# Minibinder design against a MerR family transcriptional regulator

The target was a MerR family transcriptional regulator from Actinomycetes.

Target sequence: MKSSPAVTGSGSTKPTPPRTGVGSVAARFGIATHVLRHWESVGLLTPARDPAGRRRYSEDDIFRVAVILRAKEAGCTLDDIHTMLTTPDRSAVFERRRTQLRARIATAQAALDLIEHASACDHPDFTTCPHFRAAVSERLLRQ

Starting binder sequence: GKEALLEIIKKLLNIVDKRADAEGENDELEKAADELSPILFRLEKANDEEYEEVLKEFKDFVKEYGFEKDVDELVAEYNAARRAAQ

Computed backbone of the complex, before any changes:
């Protein structure tokens, strides 16, 4: 008889989905496995273990990996992400993130302008080009 | 140095984790990955004195599990990438 007693909560036995170990999940997201192992060690992920001790990422675990990646792309620290996922009062994290992203956009736009000036220059040494030097000087004045 | 060893261990861990999944739940490879991960973590925090101890542990690990060829290939890849960047 292979029936198990019901476990409080979600105790049903389900067919095993496709491979959901740390290697397969990392490959799916194009990241190294040590990244997932680190997130587990800091409490951002808690995948279940099978009887052999292998990690089994659920659909919710996979979605959580995606959320963490999106938040990191937005410049959130792991502490920020932990706060956003575990507390209801997260508006300060979002506001700080919004402000920082706007500053990064401004910096990236200024850097793009410098590259465009340099690439349009026909001087052998683009650092002597009047257009490029003007762009660099303007950035210095705004600091 | 420490930077090279960090990159090599991170890549080896990635290889071993993926092999463990691909080879039909290979218990020995899973155990190897679980032993390698703490070595990486200690290396990340190691000062100069601790580095030599972690390097010795890593070399013993490589010999124990037979990853010498994988490590040789990773070292070659690292050196080739450094030359291309110079």
């Amino acid at each position: 008889m292979k029936s198990s007693p019901a476990v409080t909560g979600s105790g049903s036995t389900k067919p095993t989905p496709p491979r959901t170990g740390v290697g397969s999940v990392a490959a799916r997201f194009g990241i190294a496995t040590h990244v997932l192992r680190h997130w587990e060690s800091v409490g951002l992920l808690t995948p279940a273990r099978d009887p052999a001790g292998r990690r089994r990422y659920s659909e919710d675990d996979i979605f959580r990996v995606a959320v963490i990646l999106r938040a990191k792309e937005a410049g959130c620290t792991l502490d920020d992400i932990h706060t956003m996922l575990t507390t209801p009062d997260r508006s300060a994290v979002f506001e700080r993130r919004r402000t920082q992203l706007r500053a990064r956009i401004a910096t990236a736009q200024a850097a793009l302008d410098l590259i465009e000036h340099a690439s349009a220059c026909d001087h052998p040494d683009f650092t002597t080009c009047p257009h490029f030097r003007a762009a660099v000087s303007e950035r210095l004045l705004r600091q | 140095g420490k930077e090279a060893l960090l990159e090599i261990i991170k890549k080896l861990l990635n290889i071993v984790d993926k092999r463990a999944d691909a080879e039909g739940e290979n218990d020995e490879l899973e155990k190897a990955a679980d032993e390698l991960s703490p070595i990486l973590f200690r290396l990340e925090k190691a000062n100069d004195e601790e580095y030599e101890e972690v390097l010795k542990e890593f070399k013993d690990f490589v010999k124990e599990y037979g990853f010498e060829k994988d490590v040789d290939e990773l070292v070659a890849e690292y050196n080739a990438a450094r030359r291309a960047a110079q």

All structures and binding changes described here were computational predictions, not measurements.

## The helices facing target Arg37 and Arg54

Round 1 made Ser37→Phe in the binder's second helix, and the predicted interaction with the target was greatly strengthened. Serine had rested against target Arg37 alone, whereas phenylalanine also reached His38 and Ser41. The broad ring probably covered a stretch of target helix that serine had left exposed. This variant became the parent sequence.

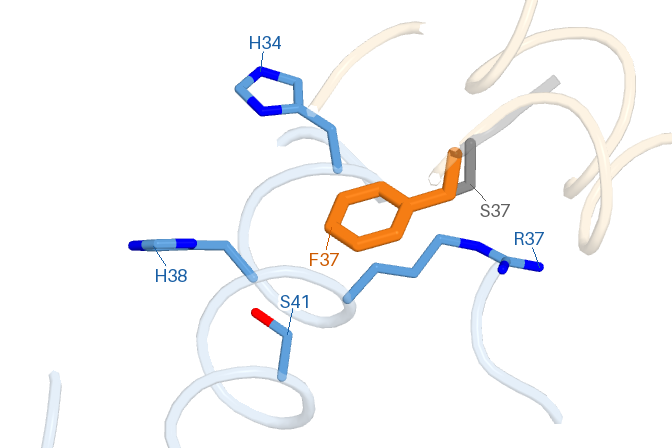
Binder Ser37→Phe, with the old side chain in gray, the new one in orange, and target His34, Arg37, His38 and Ser41 in blue. Each close-up shows one of several predicted models, with close polar atoms joined by dashes; the text counts only contacts that most of the models share.

In round 2, the Asp27→Glu variant was predicted to bind neither more strongly nor more weakly than the parent sequence. Aspartate, in the second helix, had formed a salt bridge with target Arg54, while the longer glutamate only grazed Ala52. The bridge apparently contributed little, and Asp27 stayed.

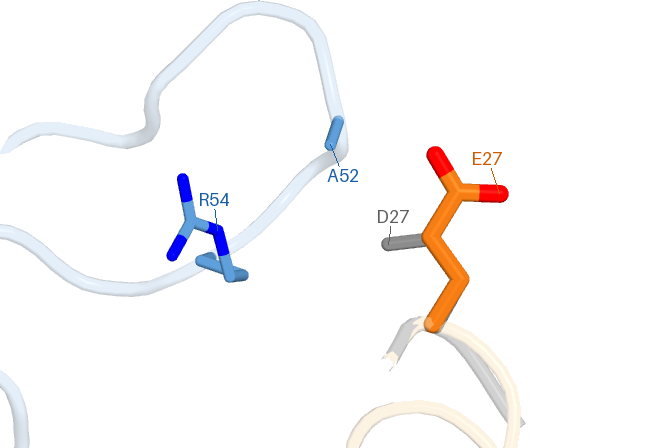
Binder Asp27→Glu beside target Ala52 and Arg54.

Swapped into the first helix in round 3, Leu13→Glu severely impaired predicted binding. Leucine had packed against target His34 and Arg37, but the variant could not be placed reliably on the target. Despite the nearby arginine, a charged group seemed a poor substitute for that nonpolar packing, and the mutation was dropped.

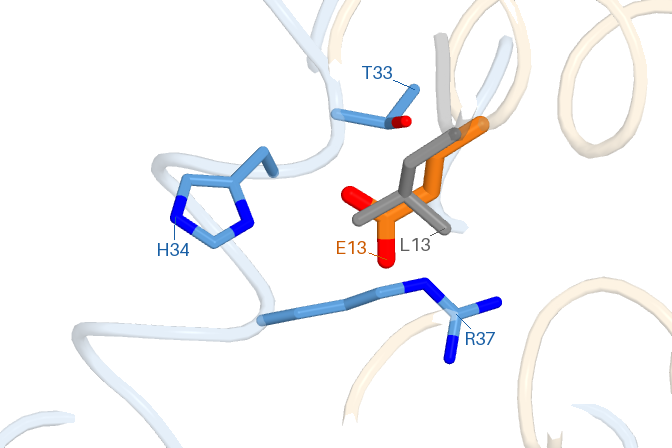
Binder Leu13→Glu near target Thr33, His34 and Arg37.

Once Asp27→Leu was made in round 4, the modelled interaction remained about as strong as before. Leucine traded the salt bridge for packing against target Ala52 and Arg54, and the backbone of binder Gly24 gained a hydrogen bond to Arg54. Position 27 evidently did not need a charge. The parent sequence was unchanged.

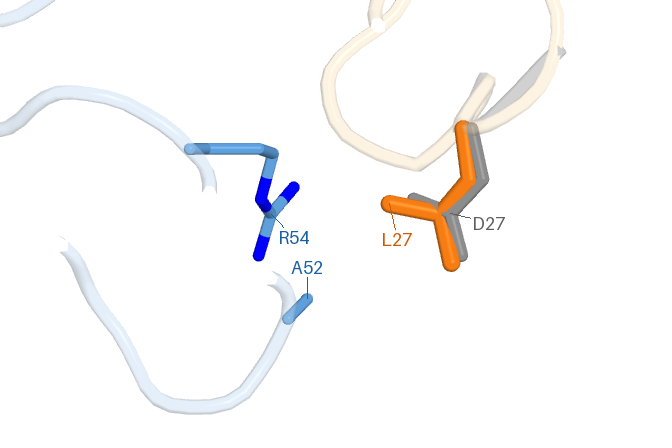
Binder Asp27→Leu beside target Ala52 and Arg54.

## The connecting loop and its flanking helices

Round 5 built a variant with Asp21→Glu, Asp27→Pro and Phe37→Pro. It was predicted to be by far the weaker binder, had no dependable docked structure, and was discarded. Asp21, in the first helix, had hydrogen-bonded to the backbone of target Gly23 and Ser24 and to the Ser24 side chain, an arrangement that a longer acid might not fit. Proline at binder position 37 removed the aromatic ring and could have distorted the helix, while position 27 lost its acid. The separate effects could not be untangled.

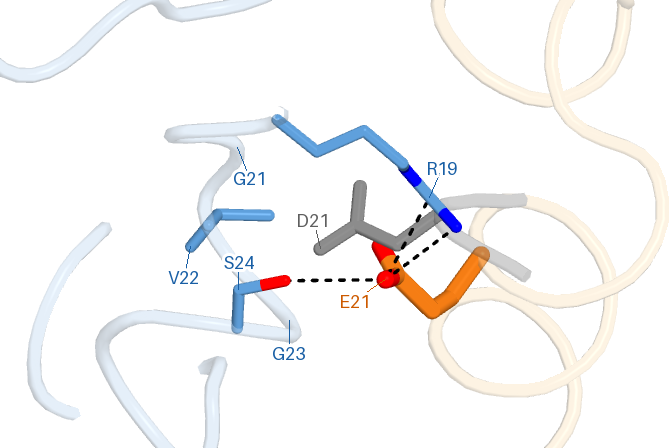
Binder Asp21→Glu near target Arg19, Gly21, Val22, Gly23 and Ser24.

Introduced together in round 6, Lys18→Ile, Gly24→Pro and Phe41→Met boosted predicted binding. In the loop, glycine had made no consistent contact, whereas the backbone of Pro24 hydrogen-bonded to target Arg54. Ile18 only brushed target Gly23, where lysine had packed, and Met41 lost phenylalanine's faint contact with target Ser41. Binder Glu30 gained a salt bridge with target Arg55, while Asp27 lost its bridge with Arg54. Proline may have stiffened the loop in a useful shape, but no mutation could be credited individually. All three entered the parent sequence.

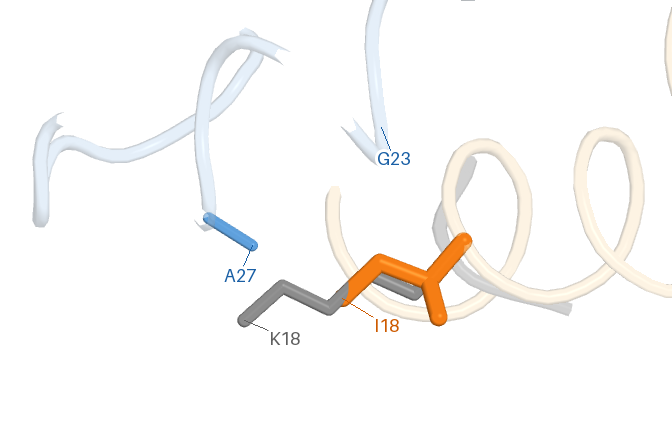
Binder Lys18→Ile beside target Gly23 and Ala27.

With Asn14→Asp, Ile18→Phe and Ala76→Pro in round 7, the computed interaction was preserved at about the parent's level. Asp14 kept asparagine's hydrogen bond to the backbone of target Thr33, added one to its side chain, and packed against Ala32. Phe18 lay against target Gly23 and Thr33, while position 76, in the fourth helix, remained out of steady contact. The added contacts brought no net benefit, and none of the mutations was kept.

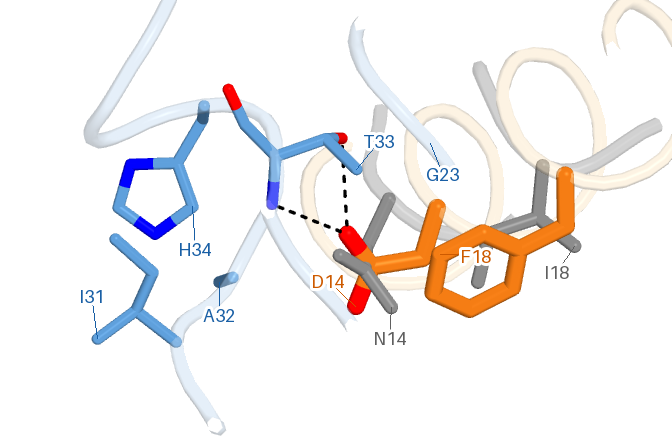
Binder Asn14→Asp and Ile18→Phe near target Gly23, Ile31, Ala32, Thr33 and His34.

The round 8 variant carried Leu13→Tyr, Pro24→Trp and Leu40→Thr. It was expected to bind much more weakly, and its position on the target was uncertain. Both leucines had packed against target His34, so one bulky replacement and one small, polar replacement could have disrupted that patch. Tryptophan also removed proline's restraint on the loop by target Arg54. Any of these might have contributed, and the variant was set aside.

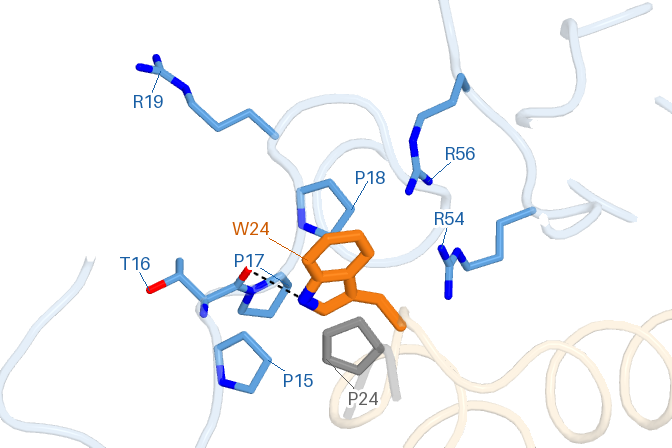
Binder Pro24→Trp with target Pro15, Thr16, Pro17, Pro18, Arg19, Arg54 and Arg56.

## The first helix and the edge by target Ala52

Placed in the parent sequence in round 9, Ala20→Met impaired predicted binding. This first-helix position kept its backbone hydrogen bond to target Arg54, and methionine added packing against the same residue. Binder Glu30 also gained a salt bridge with target Arg49. These contacts did not explain the decline, and Ala20 was retained.

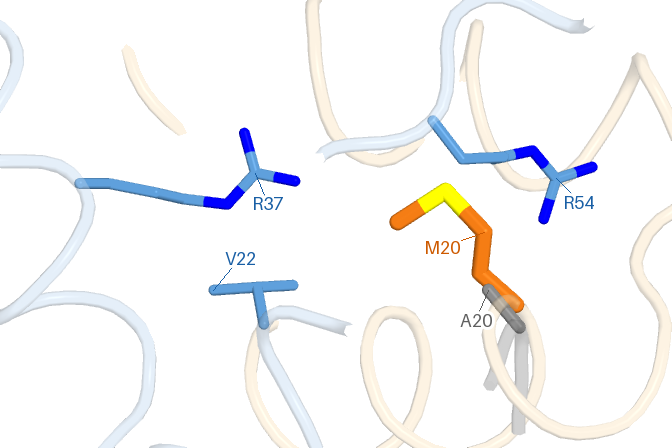
Binder Ala20→Met near target Val22, Arg37 and Arg54.

Once Leu13→Phe was made in round 10, the modelled interaction was badly undermined. Phenylalanine still packed against target His34 and Arg37, and salt bridges appeared from binder Asp27 to Arg54 and from Glu30 to Arg37, so the contacts gave no clear cause. Taken with the glutamate and tyrosine variants, the result suggested that the site depended on leucine's size and shape as well as its nonpolar character. Leu13 stayed.

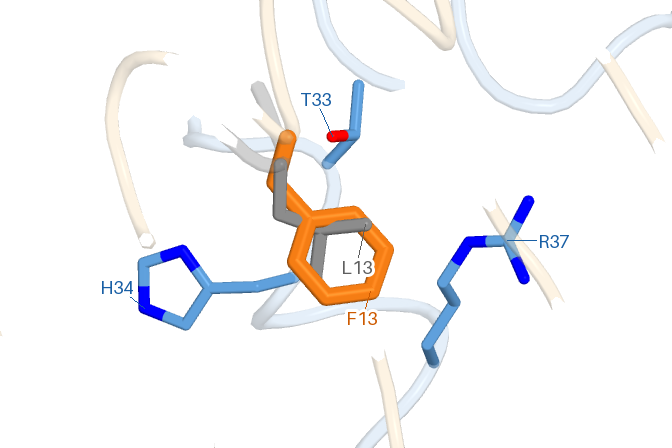
Binder Leu13→Phe near target Thr33, His34 and Arg37.

Round 11 built the Asp27→Pro variant, whose predicted binding was about equal to the parent's. Aspartate by then only skimmed target Ala52, and proline made no lasting contact. The mutation was not adopted, but its neutrality suggested that the loss in round 5 had come from the changes at binder positions 21 or 37.

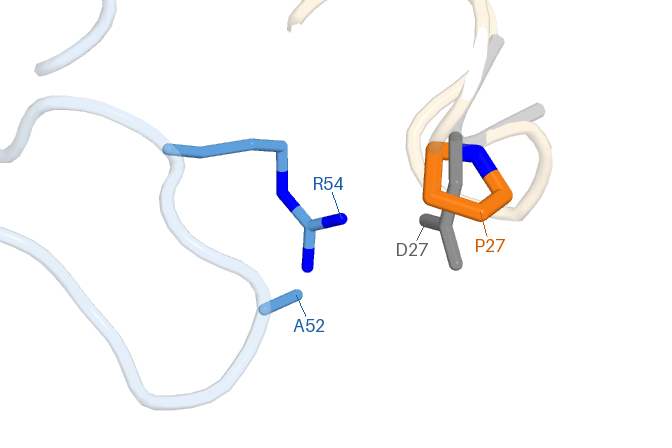
Binder Asp27→Pro beside target Ala52 and Arg54.

Swapped into the first helix in round 12, Asp17→Tyr did not appreciably alter predicted binding. Aspartate had packed against target Val22 and Thr33, hydrogen-bonded to Thr33 and formed a salt bridge with Arg37. Tyrosine kept the packing, and both lay against Arg37 and hydrogen-bonded to it. Binder Leu13 lost its contact with Arg37, while Asn14 and Glu30 gained hydrogen bonds to the target. The gains and losses may have balanced, and Asp17 remained.

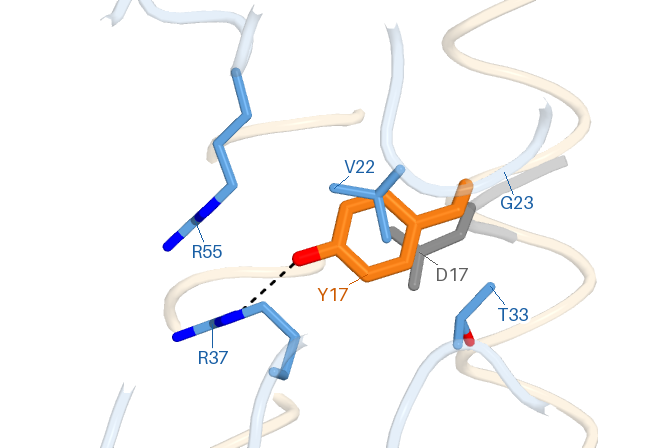
Binder Asp17→Tyr among target Val22, Gly23, Thr33, Arg37 and Arg55.

## The surfaces around target Gly23 and Arg37

After Asp21→Ser, Glu23→Arg and Asp34→Asn were made in round 13, the computed interaction was weakened. Of aspartate's contacts, Ser21 retained only the hydrogen bond to the backbone of target Gly23. Binder Arg23 lost the loop's backbone hydrogen bond from that position to target Arg54. In the second helix, Asn34 hydrogen-bonded to target Arg37, where aspartate had formed salt bridges with Arg37, Arg49 and Arg55. Removing acids and adding a positive charge probably suited this arginine-rich surface poorly, though no single cause was isolated. The variant was dropped.

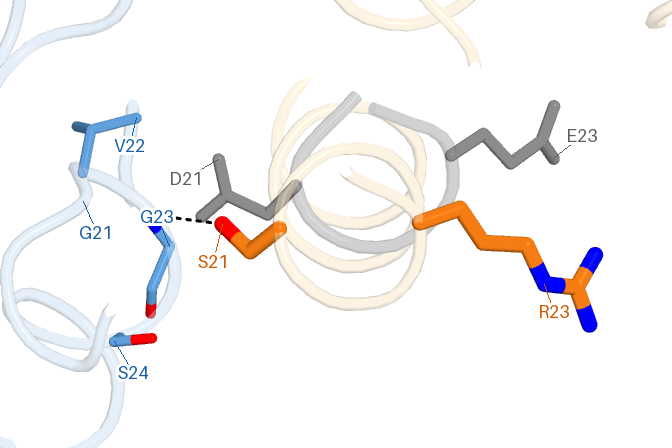
Binder Asp21→Ser and Glu23→Arg near target Gly21, Val22, Gly23 and Ser24.

The round 14 variant combined Ile18→Phe, Pro24→Gly and Phe37→Asp, and was predicted to be the weaker binder. Phe18, like isoleucine, made only glancing contact with target Gly23, and Gly24 lost the backbone hydrogen bond to Arg54. Binder Asp37 formed a salt bridge with target Arg37 but no longer reached His38 or Ser41. The bridge apparently could not make up for the missing ring, the looser loop, or both. The parent sequence stood.

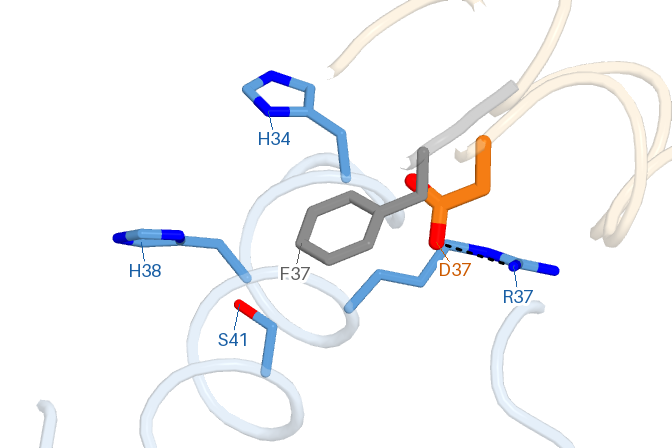
Binder Phe37→Asp beside target His34, Arg37, His38 and Ser41.

Introduced alone in round 15, Ile18→Phe left predicted binding essentially unchanged. The ring packed against target Gly23, Ala27 and Thr33, a wider patch than isoleucine reached, yet offered no advantage and was not kept. This pointed to binder positions 24 and 37 as the likelier sources of the decline in round 14.

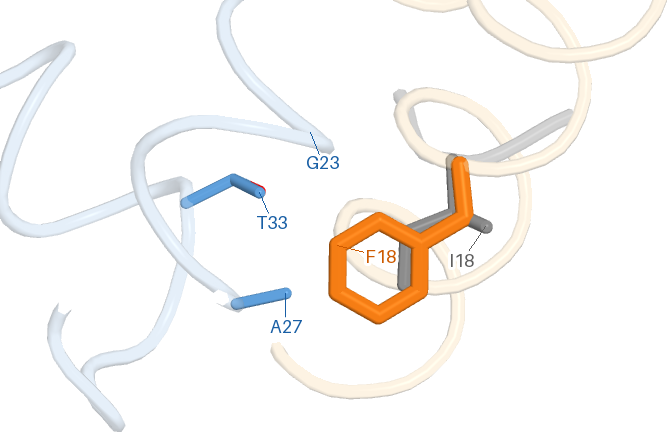
Binder Ile18→Phe beside target Gly23, Ala27 and Thr33.

With Ala20→Leu, Ala33→Val and Phe37→Leu in round 16, the predicted interaction was sharply undermined, and no trustworthy complex emerged. Ala20 had hydrogen-bonded through its backbone to target Arg54, and Ala33, in the second helix, had lightly touched Arg37. Enlarging them may have crowded the interface, while leucine may have covered less of the target helix than phenylalanine. The causes remained unresolved, and the variant was discarded.

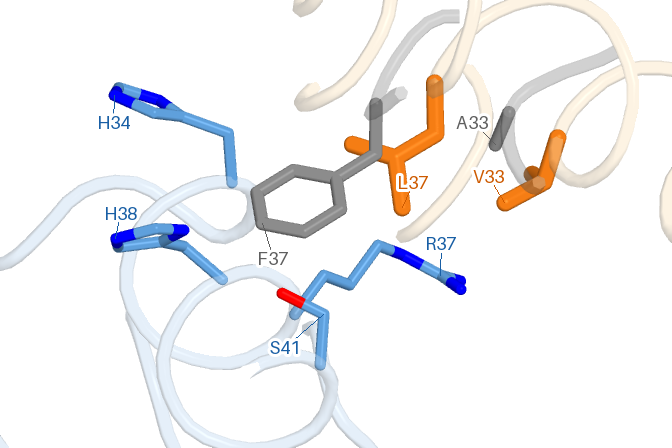
Binder Phe37→Leu and Ala33→Val near target His34, Arg37, His38 and Ser41.

## The interface as a whole

The best design came from round 6 and carried Lys18→Ile, Gly24→Pro, Ser37→Phe and Phe41→Met. Its interface was confidently modelled, and it was predicted to bind far better than the starting design.

Final binder sequence: GKEALLEIIKKLLNIVDIRADAEPENDELEKAADELFPILMRLEKANDEEYEEVLKEFKDFVKEYGFEKDVDELVAEYNAARRAAQ

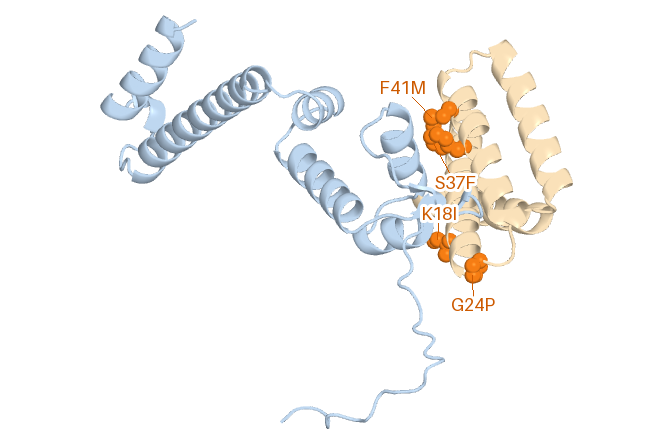
The final complex, with the target in pale blue, the binder in pale orange, and side chains that differ from the start as orange spheres.

The predictions favored close packing along the target helix bearing His34, Arg37 and His38. Phenylalanine at binder position 37 gave the clearest gain, and position 13 called for leucine, with both a charged and an aromatic replacement faring much worse. Binder Lys10 and Leu40 also lay against His34, though neither was tested alone.

Around this patch, the models favored short acids: binder Asp21 against target Gly23 and Ser24, and Asp34 among target Arg37, Arg49 and Arg55, joined by binder Glu30 against Arg54 and Arg55. They also favored a small Ala20 and a loop containing Pro24, both offering backbone hydrogen bonds to target Arg54. The evidence for Asp21, Asp34 and Pro24 came only from combined mutations. Binder positions 17, 18 and 27 tolerated the single replacements tried, and extra contacts alone were no guide to improvement. The predictions argued against replacing Leu13 or Phe37, enlarging Ala20, or stripping negative charge from the face that met the target's arginines.